Side-chain variants of a minibinder against CadC

Target, the cadmium resistance transcriptional regulatory protein CadC: MKSKEAVQALSALAQESRLEVFRLLVRCGEEGLAAGQIAEQLDVPPATMSFHLKELTRAGLIEQRREGRSLIYTLDFKGMRSLLAYLTEDCCQGHPELCPPDYSKSDCRGSARSRGRKQKRM

Starting binder, a helical minibinder of 91 residues: SPREAMAKLPAKEQAKAAKKMALDAIKEAKKVDPEFFERFEKKFNELFAIFEKEFKKAKTPKEKQQAALQMRALTSVAEDYIGMYMAKANQ

Computed backbone of the complex, before any changes:
Amino acid sequence: MKSKEAVQALSALAQESRLEVFRLLVRCGEEGLAAGQIAEQLDVPPATMSFHLKELTRAGLIEQRREGRSLIYTLDFKGMRSLLAYLTEDCCQGHPELCPPDYSKSDCRGSARSRGRKQKRM
Amino acid sequence: SPREAMAKLPAKEQAKAAKKMALDAIKEAKKVDPEFFERFEKKFNELFAIFEKEFKKAKTPKEKQQAALQMRALTSVAEDYIGMYMAKANQ
Repeated sequence: MKSKEAVQALSALAQESRLEVFRLLVRCGEEGLAAGQIAEQLDVPPATMSFHLKELTRAGLIEQRREGRSLIYTLDFKGMRSLLAYLTEDCCQGHPELCPPDYSKSDCRGSARSRGRKQKRM
Repeated sequence: SPREAMAKLPAKEQAKAAKKMALDAIKEAKKVDPEFFERFEKKFNELFAIFEKEFKKAKTPKEKQQAALQMRALTSVAEDYIGMYMAKANQ
């Protein structure tokens, strides 16, 4: 597994606001957030946030979907695949249950410990 | 918060603190899946070393800042992945 693609992904994340957007969207899972919600939670001016969201989208690290009149941003795991594949030695490519698998609804505001099923094992 | 305290440090100290935080997280994850996270740590260290070398080679403040941010990005991705893995393992 070559490190070049992993380095490219990290270069796109190597800006304070873009890194914080990535971390926020990890917590929000597949439900995601609209740009205004992201800007509000990170206390970043909307025009600045729009620029960073475009940069992350261009890098293939986040994607958007339309829900009604809103554009919702989520992580693009296809674009993150090279970084995660490198760190996990490609285990996630053959074992998707070991990749960032546990998206839960609306965990965007500090509910990480309540995410998913707590007691189920195996 | 440890991240807020880290942001107030010089760039070299930020990178050192970021590496320690990620390695501490990996150490805890090894208790759950020792074989997987031993290999994960090796790969993390390989990527970190690339940016650490770039930091040492950097001639300008902008280049030093970029390398430090890459190291911080790597540590954040690693910690977030470990958090998600640990949450799933506890289900």

The site on CadC is largely helical. Its hydrophobic center includes Val7, Leu10, Leu13, Phe22, Leu83 and Leu87, with Glu16, Arg23 and Glu89 supplying charge. The binder meets it mainly through helices 3 and 4. All structures and effects on binding are estimates from a structure prediction model, presumably reasonable but not measured. Each mutant is built on and compared with the parent sequence, meaning the best binder so far, and its mutations are carried forward only where stated.

Mutant 1 carries p.Leu47Tyr in helix 3, where leucine rests against target Ala6, Tyr86 and Leu87. Introduced into this binder, the mutation is a predicted setback for binding. The model finds no reliable placement for the mutant, perhaps because a larger ring with a polar tip fits poorly between these target helices.

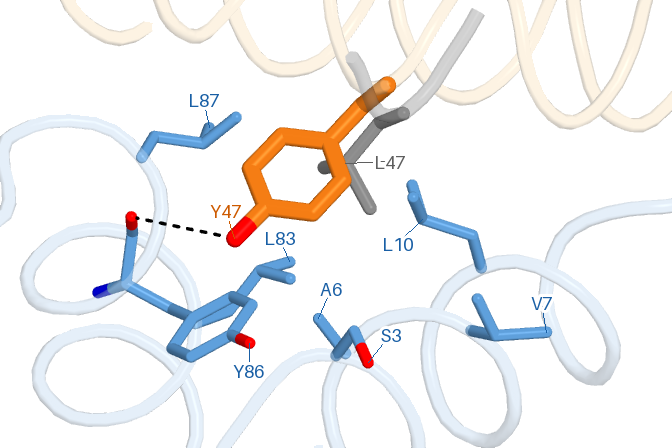
Binder p.Leu47Tyr, with the old side chain gray, the new one orange, and target residues, including Ala6, Tyr86 and Leu87, blue. Throughout, dashed lines are the polar contacts of just the one model drawn; the text counts only contacts that most of the models share.

Mutant 2 carries p.Lys43Ile in helix 3, where lysine lies along target Tyr86, Leu87 and Glu89. This variant is computed to bind much less tightly than the parent sequence. Its binding geometry is uncertain. Lysine offers a flexible hydrocarbon stem and a positive tip near an acidic residue, a combination that branched isoleucine probably cannot replace.

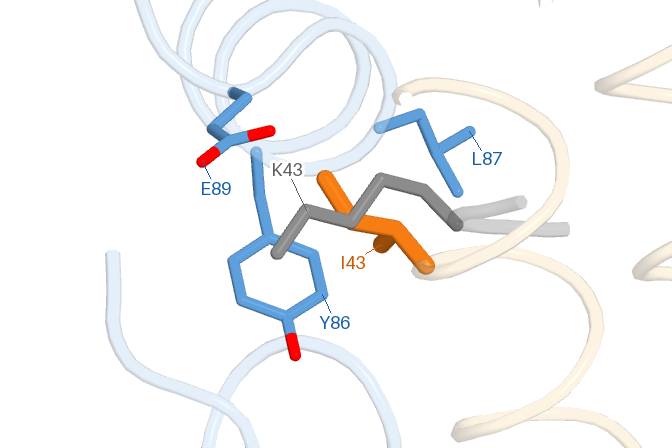
Binder p.Lys43Ile beside target Tyr86, Leu87 and Glu89.

Mutant 3 carries p.Leu74Phe in helix 4, at a leucine touching target Leu10. According to the prediction, it binds worse than the parent sequence. No dependable complex emerges. Both side chains are hydrophobic, so size or shape is the likelier difficulty.

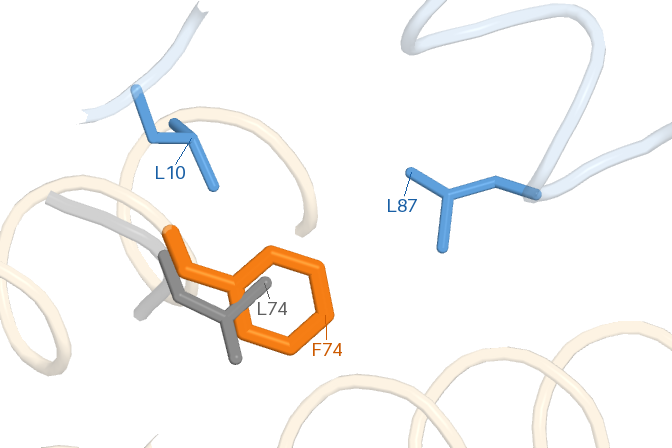
Binder p.Leu74Phe beside target Leu10 and Leu87.

Mutant 4 carries p.Arg3His in helix 1, where arginine sits close to target Arg23. The variant is expected to gain substantial affinity, and it becomes the parent sequence. Histidine leans on target Arg23 and hydrogen-bonds to it, while binder Met84 gains contact with target Pro101. A mostly neutral ring plausibly turns repulsion between positive charges into a favorable pairing.

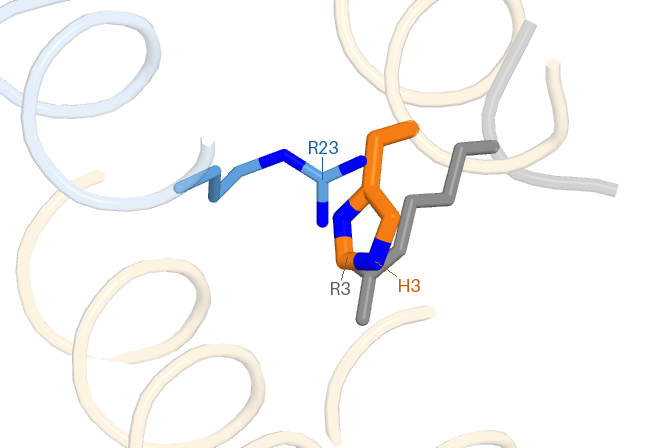
Binder p.Arg3His beside target Arg23.

Mutant 5 carries p.His3Asp, replacing the histidine now bonded to target Arg23. In the model, this is a setback. Aspartate only grazes that arginine, which instead forms a salt bridge with binder Asp80. Opposite charge at position 3 apparently does not make up for the ring's reach and packing.

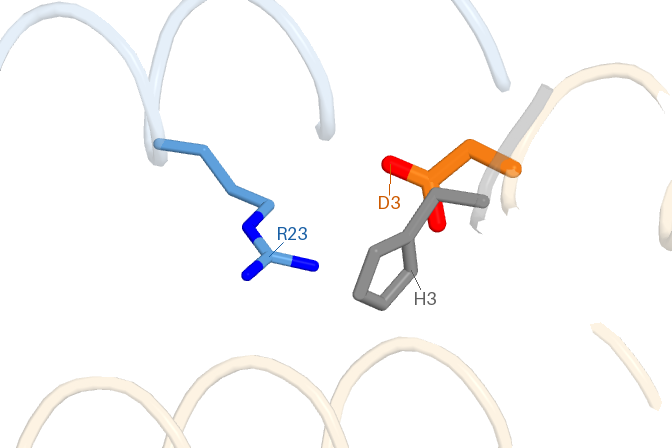
Binder p.His3Asp beside target Arg23.

Mutant 6 combines p.Lys43Trp and p.Arg72His. The lysine contacts target Tyr86, Leu87 and Glu89, and the arginine, in helix 4, forms a salt bridge with target Glu16. Together the mutations greatly weaken predicted binding. The binder cannot be placed with confidence. Losing positive charge beside the target's glutamates may contribute, but the two effects are not separated.

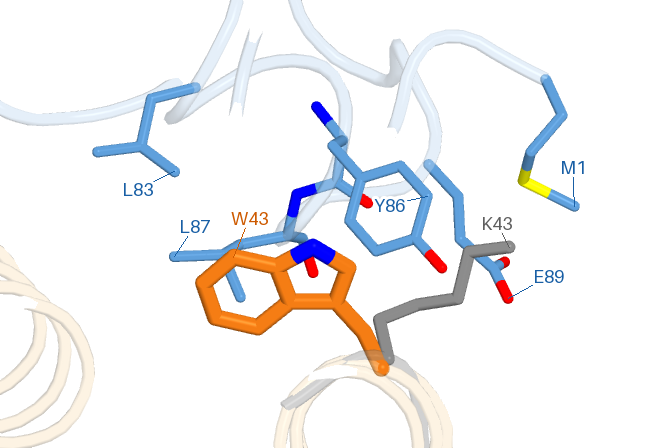
Binder p.Lys43Trp, overlaid on the parent's pose, beside target Tyr86, Leu87 and Glu89.

Mutant 7 combines p.Arg72Gln and p.Tyr81Phe in helix 4. The arginine pairs with target Glu16, and the tyrosine touches target Leu84, Thr88, Pro100 and Pro101. Introduced together, they are a large predicted setback. Glutamine merely brushes target Leu19 and Arg23, phenylalanine trades the prolines for target Leu98, and binder Leu69 loses target Glu16. The missing salt bridge is a plausible cause, though this pair alone cannot establish it.

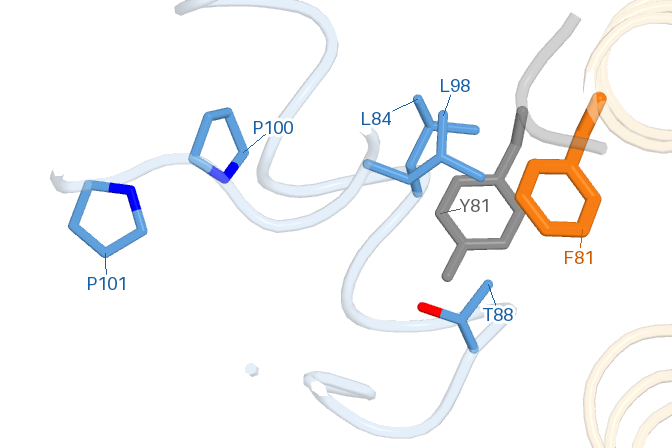
Binder p.Tyr81Phe beside target Leu84, Thr88, Leu98, Pro100 and Pro101.

Mutant 8 combines p.Lys43Tyr and p.Ile50Val in helix 3. The lysine lies against target Tyr86, Leu87 and Glu89, and the isoleucine against target Val7. This variant is modelled as binding much less tightly than the parent sequence. Tyrosine hydrogen-bonds to target Glu89 but leaves Leu87, and valine makes no consistent contact. Reduced hydrophobic packing at either position may outweigh the new bond.

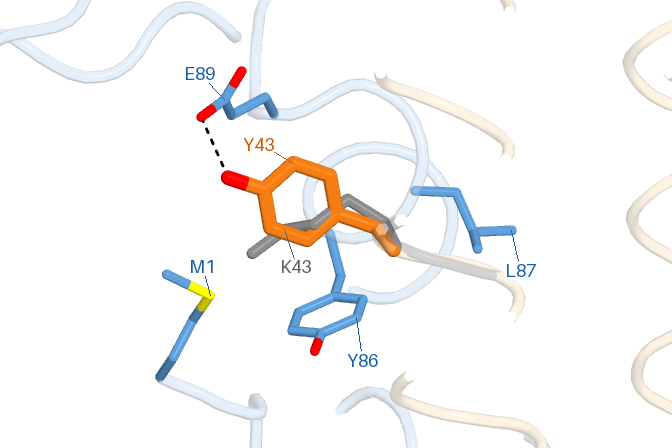
Binder p.Lys43Tyr, with the parent overlaid on the new pose, beside target Tyr86, Leu87 and Glu89.

Mutant 9 carries p.Val77Met in helix 4, where valine sits among target Phe22, Met80 and Leu83. According to the prediction, it binds far worse than the parent sequence. Methionine keeps these neighbors and adds target Leu84, so the contacts do not explain the result. The space may simply suit a compact side chain.

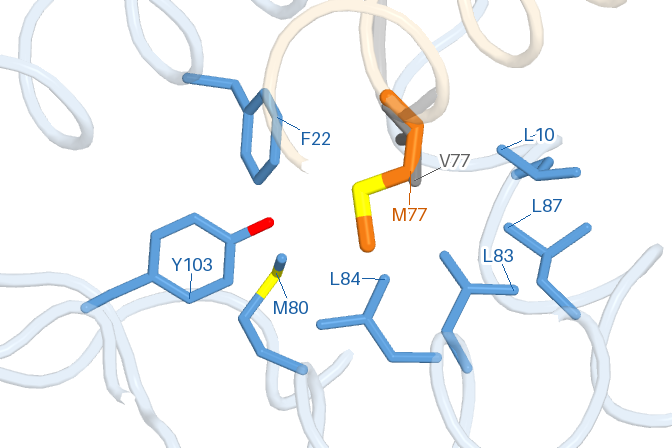
Binder p.Val77Met among target Phe22, Met80, Leu83 and Leu84.

Mutant 10 carries p.Lys88Arg in helix 4, where lysine hydrogen-bonds to the backbone of target Glu97. The variant is expected to keep roughly the affinity of the parent sequence, which stays unchanged. Arginine bonds to the backbone of target Pro100 instead, apparently an even exchange between long, positive side chains.

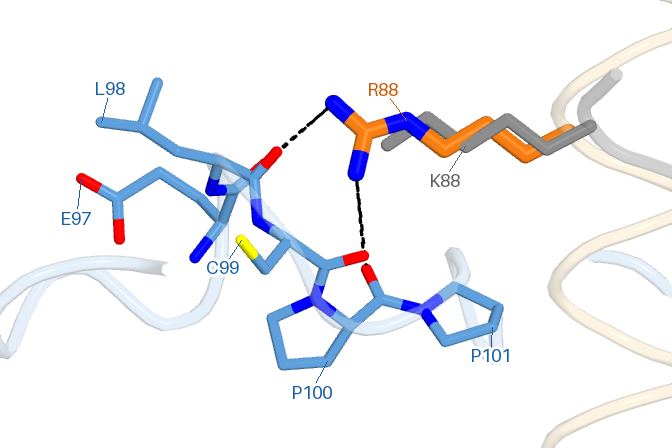
Binder p.Lys88Arg beside the target stretch from Glu97 to Pro101.

Mutant 11 carries p.Tyr81Phe alone, at the tyrosine touching target Leu84, Thr88, Pro100 and Pro101. The mutation is predicted to be a wash and is not retained. Phenylalanine keeps target Thr88, and binder Tyr85 picks up target Leu98. The hydroxyl seems dispensable, which points to p.Arg72Gln as the main liability in mutant 7.

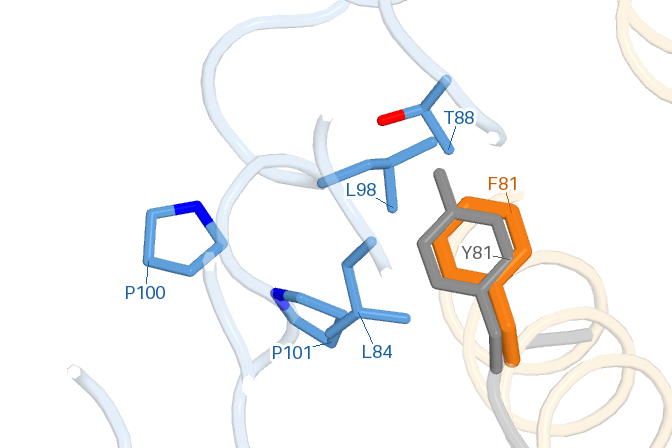
Binder p.Tyr81Phe with target Leu84, Thr88, Leu98, Pro100 and Pro101.

Mutant 12 combines p.Phe36Ala in helix 3 and p.Ala73Ile in helix 4. The phenylalanine covers target Thr88 and Cys91, and the alanine meets target Leu13. The pair sharply weakens computed binding. No trustworthy arrangement is obtained. Removing the ring could leave a gap, and enlarging the alanine could crowd the interface, but neither change is tested alone.

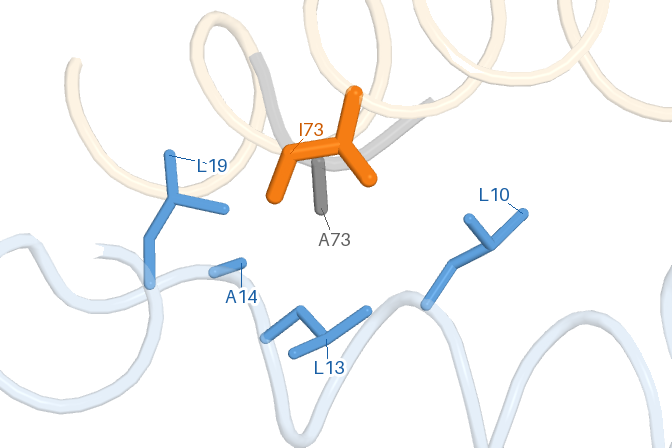
Binder p.Ala73Ile beside target Leu10, Leu13, Ala14 and Leu19.

Mutant 13 combines p.Phe40Ile in helix 3 and p.Tyr85Leu in helix 4. The phenylalanine rests on target Leu87 and Thr88, while the tyrosine has no stable partner. In this binder, the pair is a major predicted setback. Isoleucine retains only Thr88, and leucine reaches target Leu98. Binder Phe36 and Phe44 gain contacts, but binder Leu47, Leu74 and Val77 lose some, suggesting a poorer fit at the hydrophobic center.

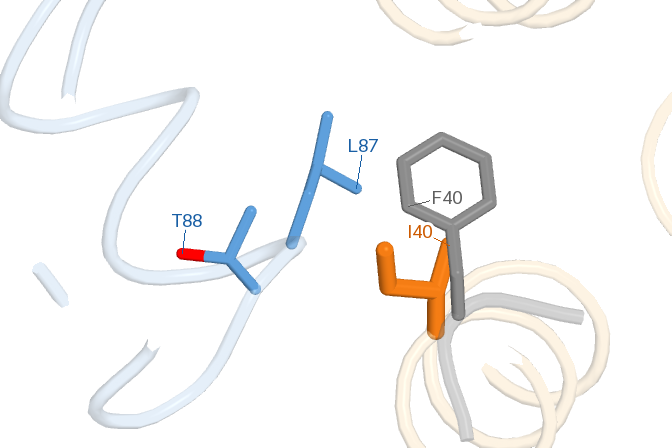
Binder p.Phe40Ile beside target Leu87 and Thr88.

Mutant 14 carries p.Ile50Trp, at the helix 3 contact with target Val7. It is computed to bind far less tightly than the parent sequence. Tryptophan still touches Val7, but binder His3, Leu47 and Gln66 lose interactions with target Arg23, Ala6 and Ala14, respectively. The bulky ring may shift the binder, at a cost that new contacts from binder Gln70 and Asp80 do not repay.

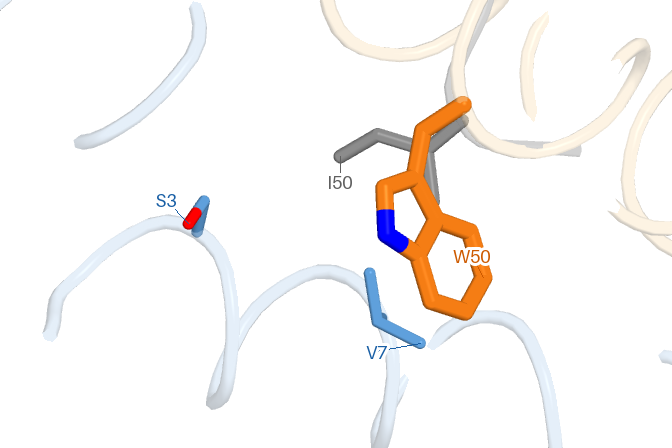
Binder p.Ile50Trp beside target Ser3 and Val7.

Mutant 15 combines p.Leu69Phe and p.Met84Ile in helix 4. The leucine spans target Ala14, Gln15 and Glu16, and the methionine touches target Pro101 and Tyr103. The prediction has it binding far worse than the parent sequence. Phenylalanine keeps the same partners, whereas isoleucine loses Tyr103. Binder Gln66 and Val77 also lose contacts, so either new shape may disturb the wider fit.

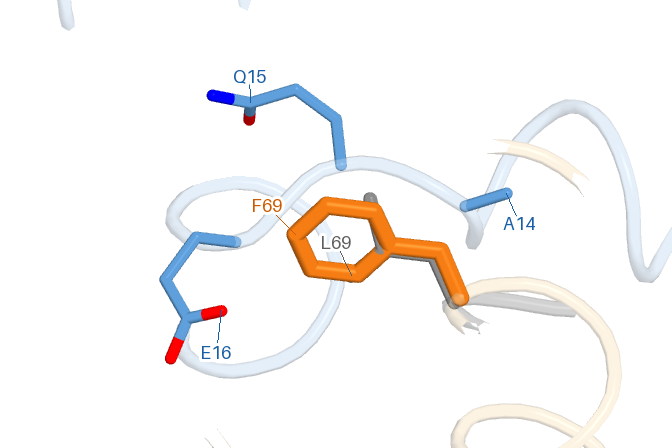
Binder p.Leu69Phe beside target Ala14, Gln15 and Glu16.

Mutant 16 combines p.Leu69Lys and p.Met84Gln, replacing the same leucine on target Ala14 to Glu16 and methionine on target Pro101 and Tyr103. The variant is expected to lose much affinity. Lysine touches only Ala14, while glutamine keeps methionine's partners. Binder Gln66 and Val77 again lose contacts, although gains elsewhere include a salt bridge from binder Lys43 to target Glu89. One or both positions may prefer a nonpolar side chain of the original shape.

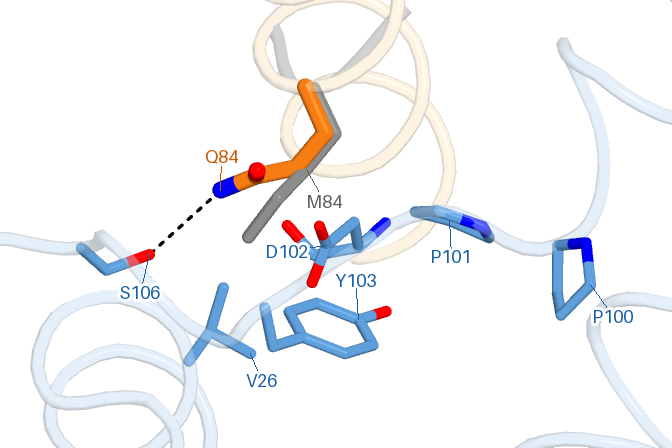
Binder p.Met84Gln near target Val26, Pro101 and Tyr103.

Mutant 17 combines p.Phe36Met and p.Tyr85Arg. The phenylalanine contacts target Thr88 and Cys91, and the tyrosine makes no lasting contact. In the model, the pair is a large setback. Methionine loses Cys91, arginine meets target Leu98, and binder His3, Gln66 and Leu69 lose interactions. As in mutant 12, the ring at position 36 may matter, but its contribution is not isolated.

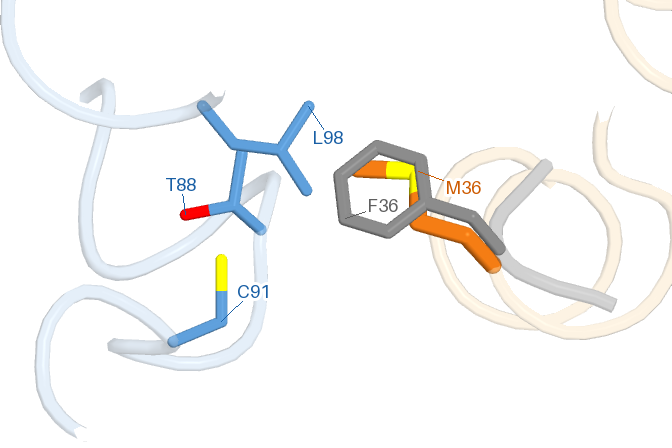
Binder p.Phe36Met beside target Thr88, Cys91 and Leu98.

Mutant 18 carries p.Gln66Phe in helix 4, where glutamine hydrogen-bonds to the backbone of target Ala14. The mutation strengthens predicted binding and joins the parent sequence. Phenylalanine lies over target Ser11 and Ala14. Binder Gln70 gives up its contact with that alanine, while binder Tyr81 and Tyr85 engage target Leu98. Covering small side chains with a broad ring is plausibly worth more than the original hydrogen bond.

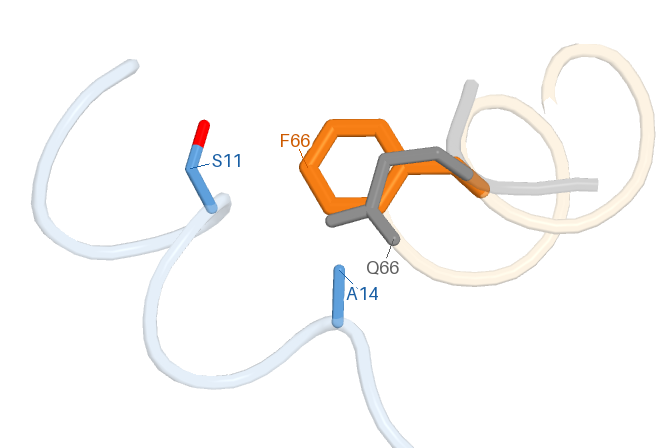
Binder p.Gln66Phe beside target Ser11 and Ala14.

Mutant 19 combines p.Phe44Val in helix 3 and p.Asp80Phe in helix 4. The phenylalanine scarcely reaches target Leu87, and the aspartate touches target Val26. Introduced together, they are a predicted improvement and are retained. Binder Val44 remains marginal, whereas Phe80 settles among target Phe22, Val26, Leu75, Phe77, Met80 and Tyr103. Binder Ser76 gains target Phe22 and Arg23, although that arginine loses its hydrogen bond to binder His3 and now lies near binder Arg72. Filling a hydrophobic pocket is a reasonable explanation, but the gain can be assigned only to the pair.

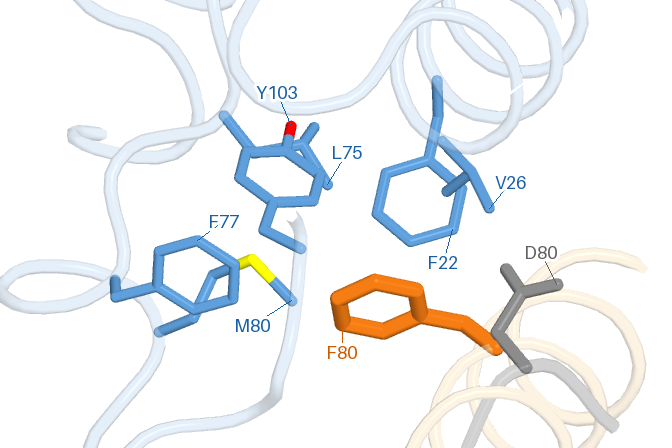
Binder p.Asp80Phe among target Phe22, Val26, Leu75, Phe77, Met80 and Tyr103.

The best design overall is mutant 19, which carries p.Arg3His, p.Phe44Val, p.Gln66Phe and p.Asp80Phe. It is predicted to bind far better than the starting binder, with a confidently modelled interface.

Final sequence: SPHEAMAKLPAKEQAKAAKKMALDAIKEAKKVDPEFFERFEKKVNELFAIFEKEFKKAKTPKEKQFAALQMRALTSVAEFYIGMYMAKANQ

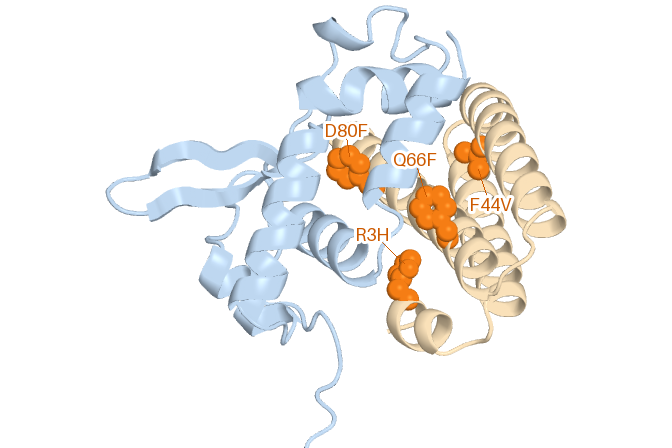
The whole final complex, with the target pale blue, the binder pale orange, and side chains that differ from the start as orange spheres.

Against CadC, the predictions favor a closely fitted hydrophobic face on binder helices 3 and 4. Single mutations support medium-sized aliphatic residues at Leu47, Ile50 and Leu74, a compact Val77, and an aromatic ring at position 66 over target Ser11 and Ala14. Paired mutations suggest, less firmly, Phe80 in the pocket around target Phe22 and Val26, accompanied by Val44, and the retention of binder Phe36, Phe40, Leu69, Ala73 and Met84.

Around that face, the predictions favor binder Lys43 beside target Glu89, probably Arg72 paired with target Glu16, and histidine over arginine or aspartate at position 3, facing target Arg23. Binder position 81 accepts tyrosine or phenylalanine, and position 88 lysine or arginine. The changes to avoid are enlarging the aliphatic residues that already fit and stripping positive side chains from beside the target's glutamates. Added bulk fares best in these models where a ring replaces a polar side chain next to nonpolar target surface.